# Substitutions in an antibody Fv modelled against a 2Fe-2S protein

## The starting design

The starting design was an antibody Fv, a pair of heavy and light variable domains, set against a 2Fe-2S iron-sulfur cluster-binding protein from Aquamicrobium sp. No binder here was made or assayed, and all structures and binding effects are predictions.

Target sequence: MATKTITVTDIDSKEYEVELIDGQSLMEVMRDSGLSVLATCGGTCSCATCHVYLDGEWPEHLTVPGGEELDILEGTGQYEPGRSRLSCQIPCAEVEGGRLTVAPD

Starting design: VH: EVKLLESGGGLVQPGGSQKLSCAASGFPVSLYRMSWVRQAPGKGLEWIGEINYVRDTTNYTPSLKDKFIISRDNAKNTLYLQMSKVRSEDTALYYCARVFAGSFDYWGQGTTLTVSS VL: DIVMTQAAFSNPVTLGTSASISCRSSKSVSEFLGIRKLYWYLQKPGQSPQLLIYQASNRASGVPDRFSSSGSGTDFTLRISRVEAEDVGVYYCAQRDGDPSTFGGGTKLEIK

Modelled complex:
């Protein structure tokens, strides 16, 4: 059984390969790998702490933020339609691979 | 500065059709969700519907979804409300509003539609 | 539809004193990542509505700090300290948690 991974460009501009774990979000696996994402979107003033840009080709349903997520993303001032997502809202189980970039805070 | 200006109101007979326009300036309508909200004379505010710029999807108050169509023309920076089969209860002041972070942060002055027999 | 209930009139208020305006929803307004989709608008006489409070507790740009909001679940309150003559108008709460978005019936603030 092959382990699924994603490639993440962190804020240091370096690429990291992150193992996907079913039952977790992309934010959780990136945070637990030591990358520059935080789980504090629900507890602090910065709801953009798990904001990422999806790079290259992704399934269309993964590129569309929900309405509530969009409210948060628009407030960041760094929202890019079609690319921006909150990584806490993407379950690893829905991802087969891909590339993403952690958004600057 | 952000401005919204509605137009196209006036007197319409029951069963008729009307198209309202909302000219936007100071921001591109292609990058914001936009809503229509109406206010019947002496009454409160009623949300009509919204167009989402992410996929140009629309959403409406259920009782209005078969009568009203929201569209936009990004080249003209203009939002539209197409109304059909209007009835006397559609008499109202019609506002367009910009949506940002879930709020209606800018409103136009409104345009009045009057439906008479 | 989520029904938002407001009294049509506040108790008349003396200038310089505080006022409170209540809003009750027929269904709990849920929290998503710390955000509650509850909004307050003021419509002054003869004017378009203007945003006062967004996402339950944040003041819109240019809104004085004498306006504040509190509440969760089904009960929300807008507070206005040191009421001024310019505060006269109709205050609407609105929810955008359920579909469709709905407004309360509006509460008219009156000065004694």
């Amino acid at each position: 059984m092959a382990t699924k991974t994603i490639t993440v460009t962190d804020i240091d501009s370096k690429e990291y390969e992150v193992e996907l774990i079913d039952g977790q979000s992309l934010m959780e696996v990136m945070r637990d790998s030591g990358l520059s994402v935080l789980a504090t979107c629900g507890g602090t003033c910065s709801c953009a702490t798990c904001h990422v840009y999806l790079d290259g080709e992704w399934p269309e349903h993964l590129t569309v933020p929900g309405g509530e997520e969009l409210d948060i993303l628009e407030g960041t001032g760094q929202y890019e339609p079609g690319r921006s997502r909150l990584s806490c809202q993407i379950p690893c189980a829905e991802v087969e691979g891909g590339r993403l970039t952690v958004a600057p805070d | 500065e952000v401005k919204l200006l509605e137009s196209g109101g006036g007197l319409v007979q029951p069963g008729g059709s009307q198209k309202l326009s909302c000219a936007a300036s100071g921001f591109p309508v292609s990058l914001y969700r936009m809503s229509w909200v109406r206010q019947a004379p002496g009454k409160g505010l009623e949300w009509i519907g919204e167009i989402n710029y992410v996929r140009d999807t629309t959403n409406y108050t259920p009782s209005l979804k078969d009568k009203f169509i929201i569209s936009r023309d990004n080249a003209k920076n203009t939002l539209y409300l197409q109304m059909s089969k209007v009835r006397s209860e559609d008499t109202a002041l019609y506002y367009c509003a910009r949506v940002f972070a879930g709020s209606f942060d800018y409103w136009g002055q409104g345009t009045t539609l009057t439906v008479s027999s | 539809d989520i029904v938002m209930t407001q009294a049509a009139f506040s108790n008349p208020v003396t200038l310089g004193t505080s006022a409170s305006i209540s809003c009750r929803s027929s269904k709990s307004v849920s929290e998503f990542l710390g955000i509650r989709k509850l909004y307050w608008y003021l419509q002054k006489p003869g004017q378009s509505p203007q945003l006062l409070i967004y996402q339950a507790s944040n003041r819109a740009s240019g809104v004085p700090d004498r306006f504040s909001s509190s509440g969760s679940g089904t009960d929300f309150t807008l507070r206005i300290s040191r009421v001024e003559a310019e505060d006269v108008g109709v205050y609407y709460c609105a929810q955008r948690d359920g579909d469709p978005s709905t407004f309360g019936g509006g509460t008219k603030l009156e000065i004694k």

Numbering runs sequentially along each chain, without an antibody numbering scheme. Binder residues are labelled heavy or light; all others belong to the target.

The Fv sat over an acidic helical stretch of the target. Heavy Arg33 formed salt bridges with Asp71 and Glu74, heavy Tyr53 hydrogen-bonded to Glu74, and the CDR-H3 backbone bonded to both acids. Light Phe32, Leu33 and Ile35 gathered around Ile72, while light Lys37 paired with Glu68 and Asp71. Each step was built on the best design so far, the incumbent, and compared with it.

## Step 1: heavy arginine 33 to valine

Heavy Arg33, in CDR-H1, lay against Leu70 and paired with Asp71 and Glu74. With valine there, the modelled interface deteriorated sharply. No reliable pose emerged, so new contacts could not be assigned. A short, neutral side chain cannot form salt bridges, which probably contributed.

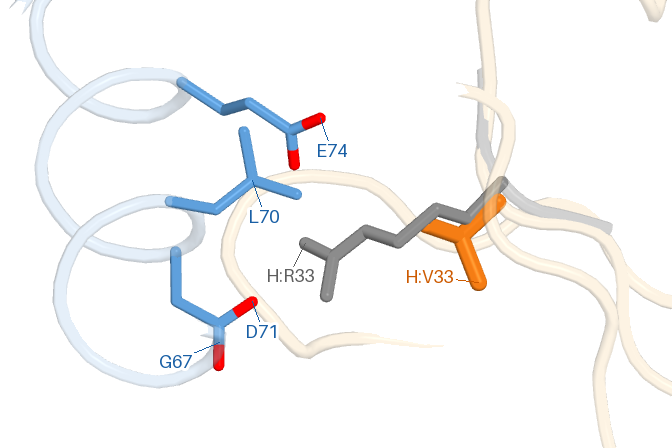
Heavy arginine 33 to valine beside Leu70, Asp71 and Glu74, with the old side chain gray, the new one orange and target residues blue. In every panel, a dashed line is a polar contact in that particular model; the text counts only contacts that most of the models share.

## Step 2: heavy glycine 102 to alanine

Heavy Gly102, in CDR-H3, hydrogen-bonded to Asp71 through its backbone. The alanine variant was far less likely to bind, by the model, and could not be placed with confidence. The added methyl may have crowded the site or disfavored a backbone shape that glycine adopts easily.

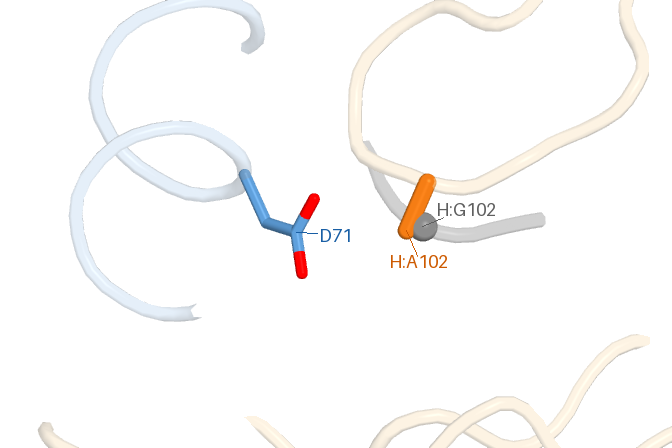
Heavy glycine 102 to alanine, shown with Asp71.

## Step 3: heavy valine 54 to isoleucine

Heavy Val54, in CDR-H2, only grazed Val64 and Leu70. Isoleucine was expected to enhance affinity, and this design became the incumbent. Heavy Ile54 rested against Val64, Pro65 and Leu70. Its extra carbon apparently closed a gap to this nonpolar patch while preserving valine's branching near the backbone.

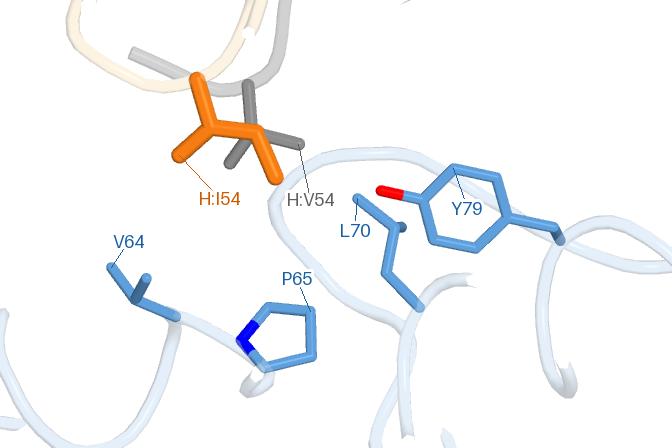
Heavy valine 54 to isoleucine among Val64, Pro65, Leu70 and Tyr79.

## Step 4: light phenylalanine 32 to tryptophan

In the incumbent, light Phe32 of CDR-L1 contacted Glu68, Ile72 and Gln89. The tryptophan variant was predicted to bind worse and was dropped. Its ring lay against Glu68 and Glu69, having left Ile72 and Gln89. The larger ring probably fitted less well, giving up a hydrophobic partner in Ile72.

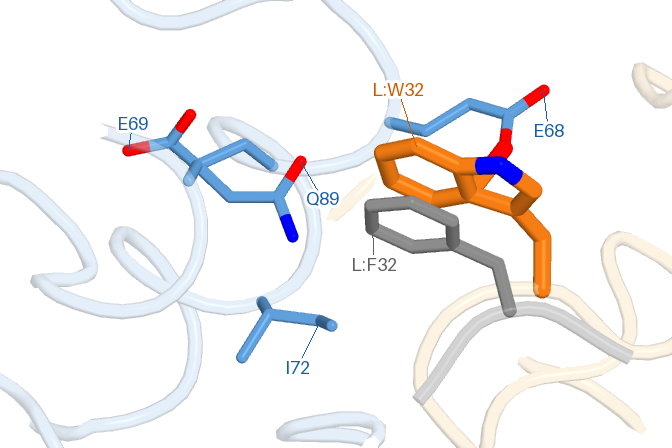
Light phenylalanine 32 to tryptophan with Glu68, Glu69, Ile72 and Gln89.

## Step 5: light lysine 37 to arginine

Light Lys37, in CDR-L1, now leaned on Glu68 and formed a salt bridge with Asp71. The modelled interface improved with arginine, which was carried forward. Light Arg37 still lay against Glu68 and made its salt bridge there instead. The charge was unchanged, so the gain may reflect how the broad guanidinium group met this acidic surface.

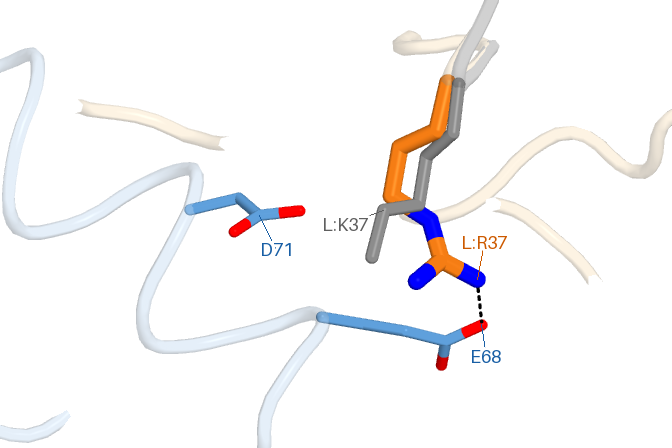
Light lysine 37 to arginine near Glu68 and Asp71.

## Step 6: heavy threonine 58 to isoleucine and heavy serine 103 to lysine

Neither heavy Thr58 in CDR-H2 nor heavy Ser103 in CDR-H3 touched the target consistently. The double variant was predicted to bind better and became the incumbent. The new side chains made no lasting contact either, leaving the gain unexplained. Added positive charge might suit an acidic target, but neither substitution was tried alone, so neither could be credited.

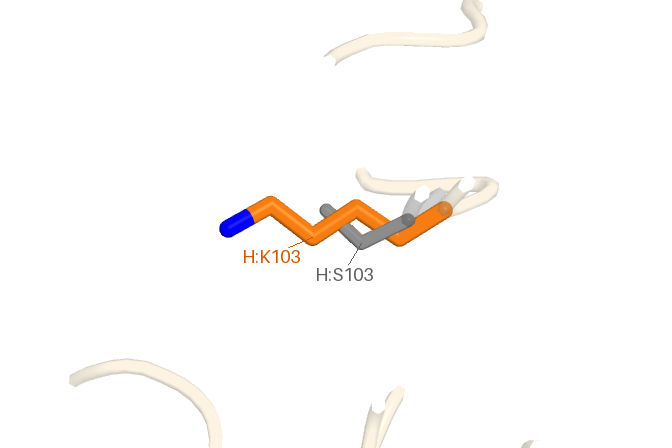
Heavy serine 103 to lysine, with no target residue close enough to draw.

## Step 7: heavy leucine 31 to asparagine

Heavy Leu31, in CDR-H1, had no regular partner on the target. Asparagine left predicted affinity about the same, and the incumbent stood. It too stayed clear of the target, which probably explains why trading a nonpolar side chain for a polar one mattered little.

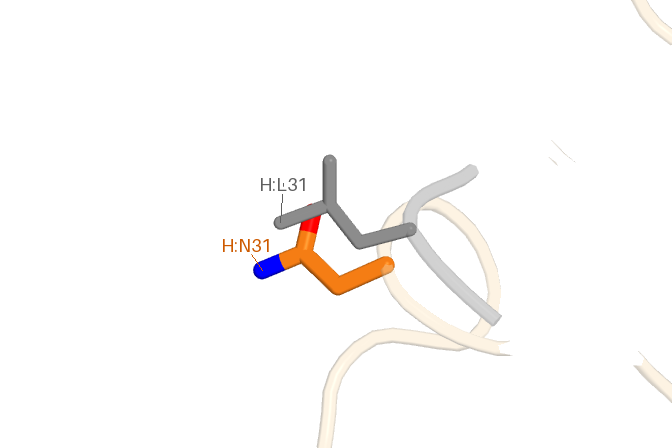
Heavy leucine 31 to asparagine, with no target residue within drawing range.

## Step 8: heavy aspartate 56 to asparagine

Heavy Asp56, in CDR-H2, made no persistent target contact. The modelled interface was essentially unchanged by asparagine, which was not kept. The amide found no partner either. Removing a negative charge can help against an acidic target, but this one may have been too distant to matter.

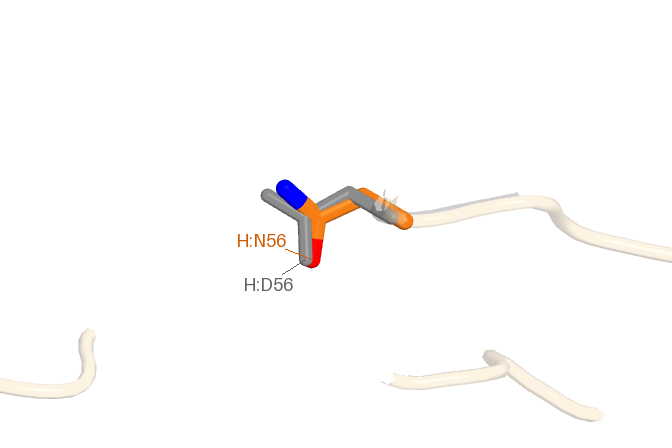
Heavy aspartate 56 to asparagine, with no target residue near enough to show.

## Step 9: heavy arginine 33 to tyrosine

Heavy Arg33 still contacted Leu70 and bridged to Asp71 and Glu74. Tyrosine was expected to reduce affinity greatly. The ring kept the Leu70 contact, but the salt bridges disappeared, and heavy Ile54 lost touch with Pro65. Bulk evidently could not replace a charged group between these acids.

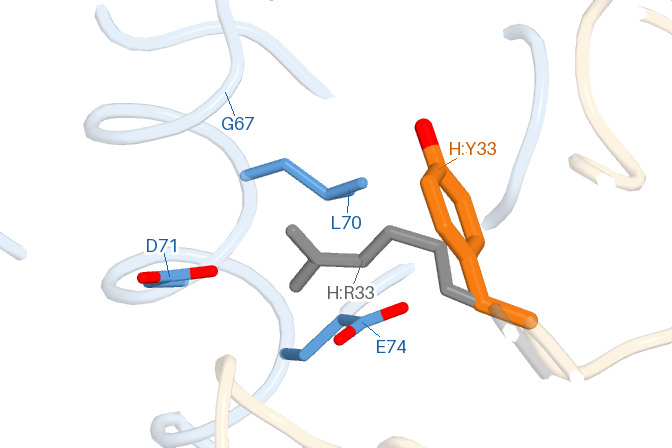
Heavy arginine 33 to tyrosine beside Gly67, Leu70, Asp71 and Glu74.

## Step 10: heavy tyrosine 53 to threonine

Heavy Tyr53, in CDR-H2, nestled against Leu70 and Tyr79 and hydrogen-bonded to Glu74 and Tyr79. With threonine, the design was predicted to bind much worse. The new residue merely brushed Tyr79 and Pro81, and neighboring heavy Ile54 came away from Val64 and Leu70. Threonine kept a hydroxyl but presumably lacked the reach to use it.

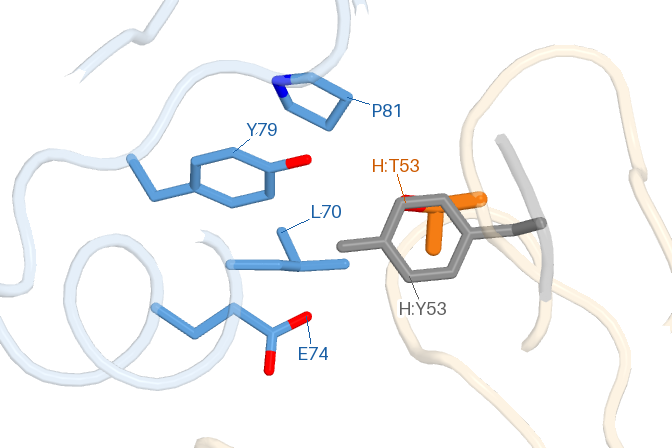
Heavy tyrosine 53 to threonine with Leu70, Glu74, Tyr79 and Pro81.

## Step 11: heavy alanine 101 to proline

Heavy Ala101, in CDR-H3, sat against Glu74 and bonded to it through the backbone. Proline made binding far less likely, by the model. It contacted Glu74 and Gly75, and light Ile35 reached Cys45, but the backbone bond vanished, as did that from heavy Gly102 to Asp71. Proline has no amide hydrogen and restricts the backbone, which plausibly accounts for both losses.

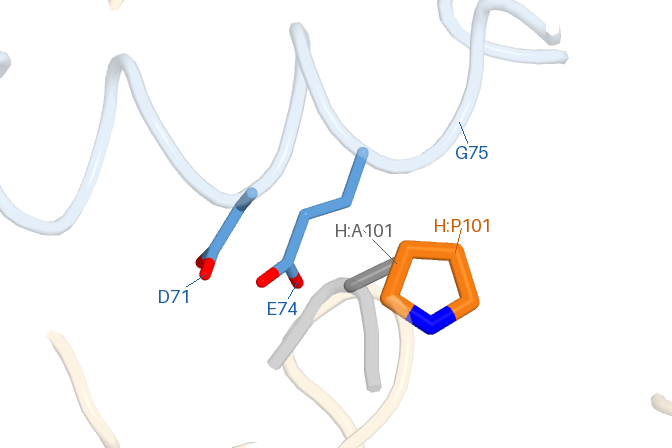
Heavy alanine 101 to proline near Asp71, Glu74 and Gly75.

## Step 12: heavy tyrosine 53 to arginine

Heavy Tyr53 supplied ring contacts to Leu70 and Tyr79, along with hydrogen bonds to Glu74 and Tyr79. On substitution with arginine, the modelled interface deteriorated severely. The pose was too uncertain to read contacts from. Despite the nearby Glu74, a flexible cation seemed unable to stand in for a flat ring with a precisely placed hydroxyl.

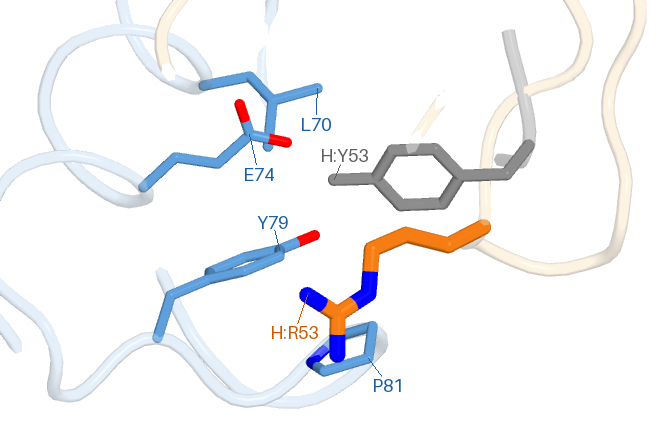
Heavy tyrosine 53 to arginine with Leu70, Glu74, Tyr79 and Pro81.

## Step 13: heavy arginine 33 to lysine

Heavy Arg33 spanned Asp71 and Glu74 while resting on Leu70. Lysine was expected to reduce affinity by a large margin. It paired only with Asp71 and left Leu70, while heavy Tyr53 lost its hydrogen bond to Tyr79. Together with valine and tyrosine, this suggested that the site needed arginine's reach and forked geometry as well as its charge.

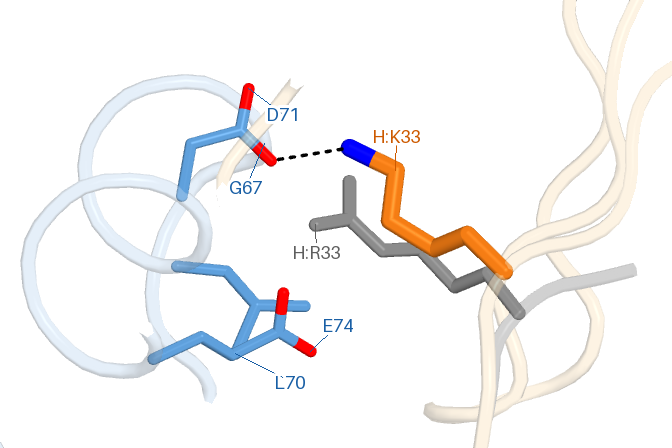
Heavy arginine 33 to lysine beside Gly67, Leu70, Asp71 and Glu74.

## Step 14: light glycine 34 to arginine

Light Gly34, in CDR-L1, skimmed Gly42 and Gly43 in a target loop. The arginine variant was about as likely to bind as the incumbent, by the model, and was set aside. It settled against Gly43 without forming a salt bridge. There appeared to be room here, but little to gain from filling it with arginine.

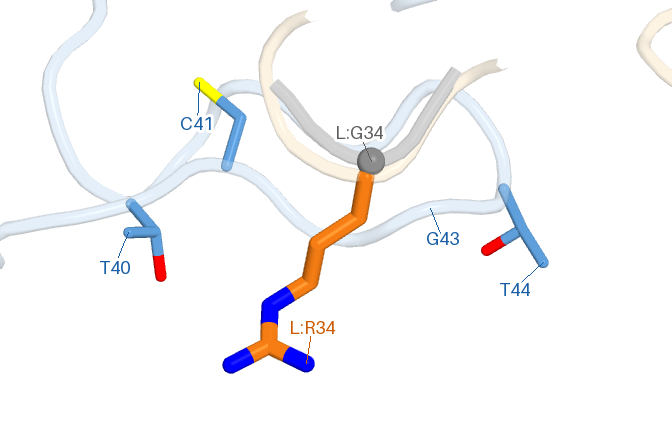
Light glycine 34 to arginine near Thr40, Cys41, Gly43 and Thr44.

## Step 15: heavy tyrosine 53 to tryptophan

Heavy Tyr53 touched Leu70 and Tyr79 and made hydrogen bonds to Glu74 and Tyr79. The tryptophan design was predicted to bind far worse. The indole lay against Tyr79 and Pro81, without the Leu70 contact or the hydrogen bonds. Considered alongside threonine and arginine, this implied a need for tyrosine's particular pairing of ring and hydroxyl.

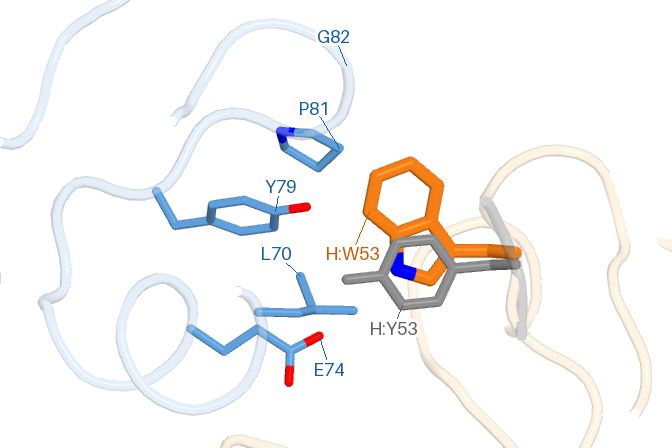
Heavy tyrosine 53 to tryptophan among Leu70, Glu74, Tyr79, Pro81 and Gly82.

## Step 16: heavy leucine 31 to asparagine and heavy aspartate 56 to asparagine

Heavy Leu31 and heavy Asp56 both lacked stable contact with the target. Changing them together had no clear effect on predicted affinity, so the incumbent remained. Neither asparagine engaged the target, consistent with their separate results.

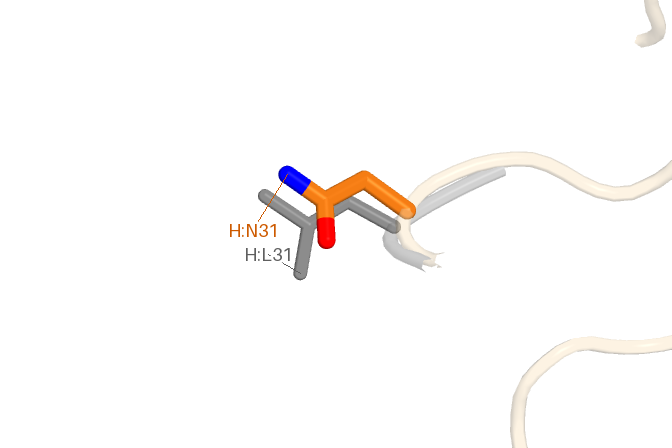
Heavy leucine 31 to asparagine, from the paired substitution, with no target residue close enough to draw.

## Step 17: heavy arginine 55 to tyrosine

Heavy Arg55, in CDR-H2, had touched Val64 at the start but now lay against Glu60 in a salt bridge. With tyrosine the modelled interface held roughly level, and arginine was retained. The ring contacted Glu60 and Val64. That packing may have offset the lost salt bridge, or the bridge may have contributed little.

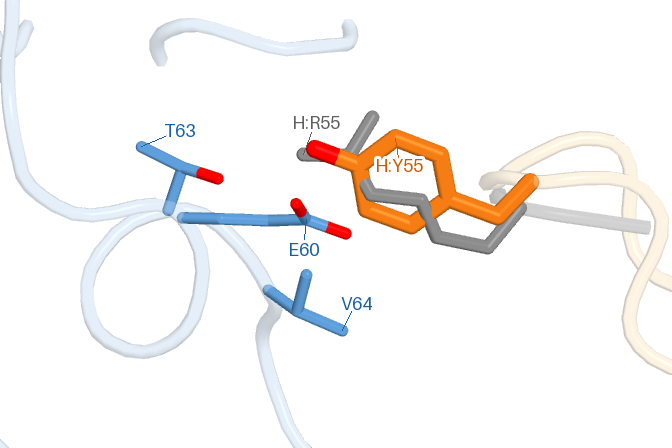
Heavy arginine 55 to tyrosine near Glu60, Thr63 and Val64.

## The best design

The best design came from step 6 and carried heavy Ile54, Ile58 and Lys103 together with light Arg37. It was predicted to bind far better than the start, although confidence in its modelled interface was only moderate.

Final design: VH: EVKLLESGGGLVQPGGSQKLSCAASGFPVSLYRMSWVRQAPGKGLEWIGEINYIRDTINYTPSLKDKFIISRDNAKNTLYLQMSKVRSEDTALYYCARVFAGKFDYWGQGTTLTVSS VL: DIVMTQAAFSNPVTLGTSASISCRSSKSVSEFLGIRRLYWYLQKPGQSPQLLIYQASNRASGVPDRFSSSGSGTDFTLRISRVEAEDVGVYYCAQRDGDPSTFGGGTKLEIK

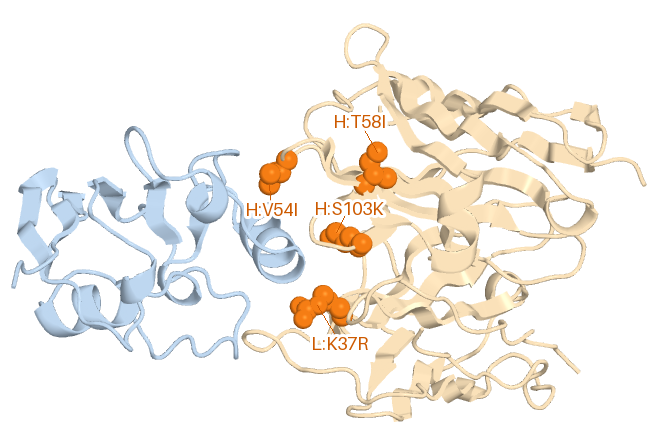
The whole final complex, with the target pale blue, the binder pale orange and side chains that differ from the start as orange spheres.

## What this target wants from a binder

The predictions favored a precise fit around Leu70, Asp71 and Glu74. That meant arginine at heavy 33 to span the acids, tyrosine at heavy 53 to combine packing with hydrogen bonding, and alanine and glycine at heavy 101 and 102 to bring the backbone against the helix.

Around this core, they favored isoleucine at heavy 54 for the patch of Val64, Pro65 and Leu70, and phenylalanine at light 32 against Ile72, accompanied by light Leu33 and Ile35. Arginine was preferred at light 37 beside Glu68, though its salt bridge was not seen in the final model. Heavy Ile58 and Lys103 were supported only as a pair, while heavy 31, 55 and 56 and light 34 tolerated the substitutions tried.

The predictions argued against proline at heavy 101, even a methyl at heavy 102, and a larger ring at light 32 or heavy 53. They also warned against assuming that any cation suits an acidic surface: lysine at heavy 33 and arginine at heavy 53 were both expected to reduce affinity sharply.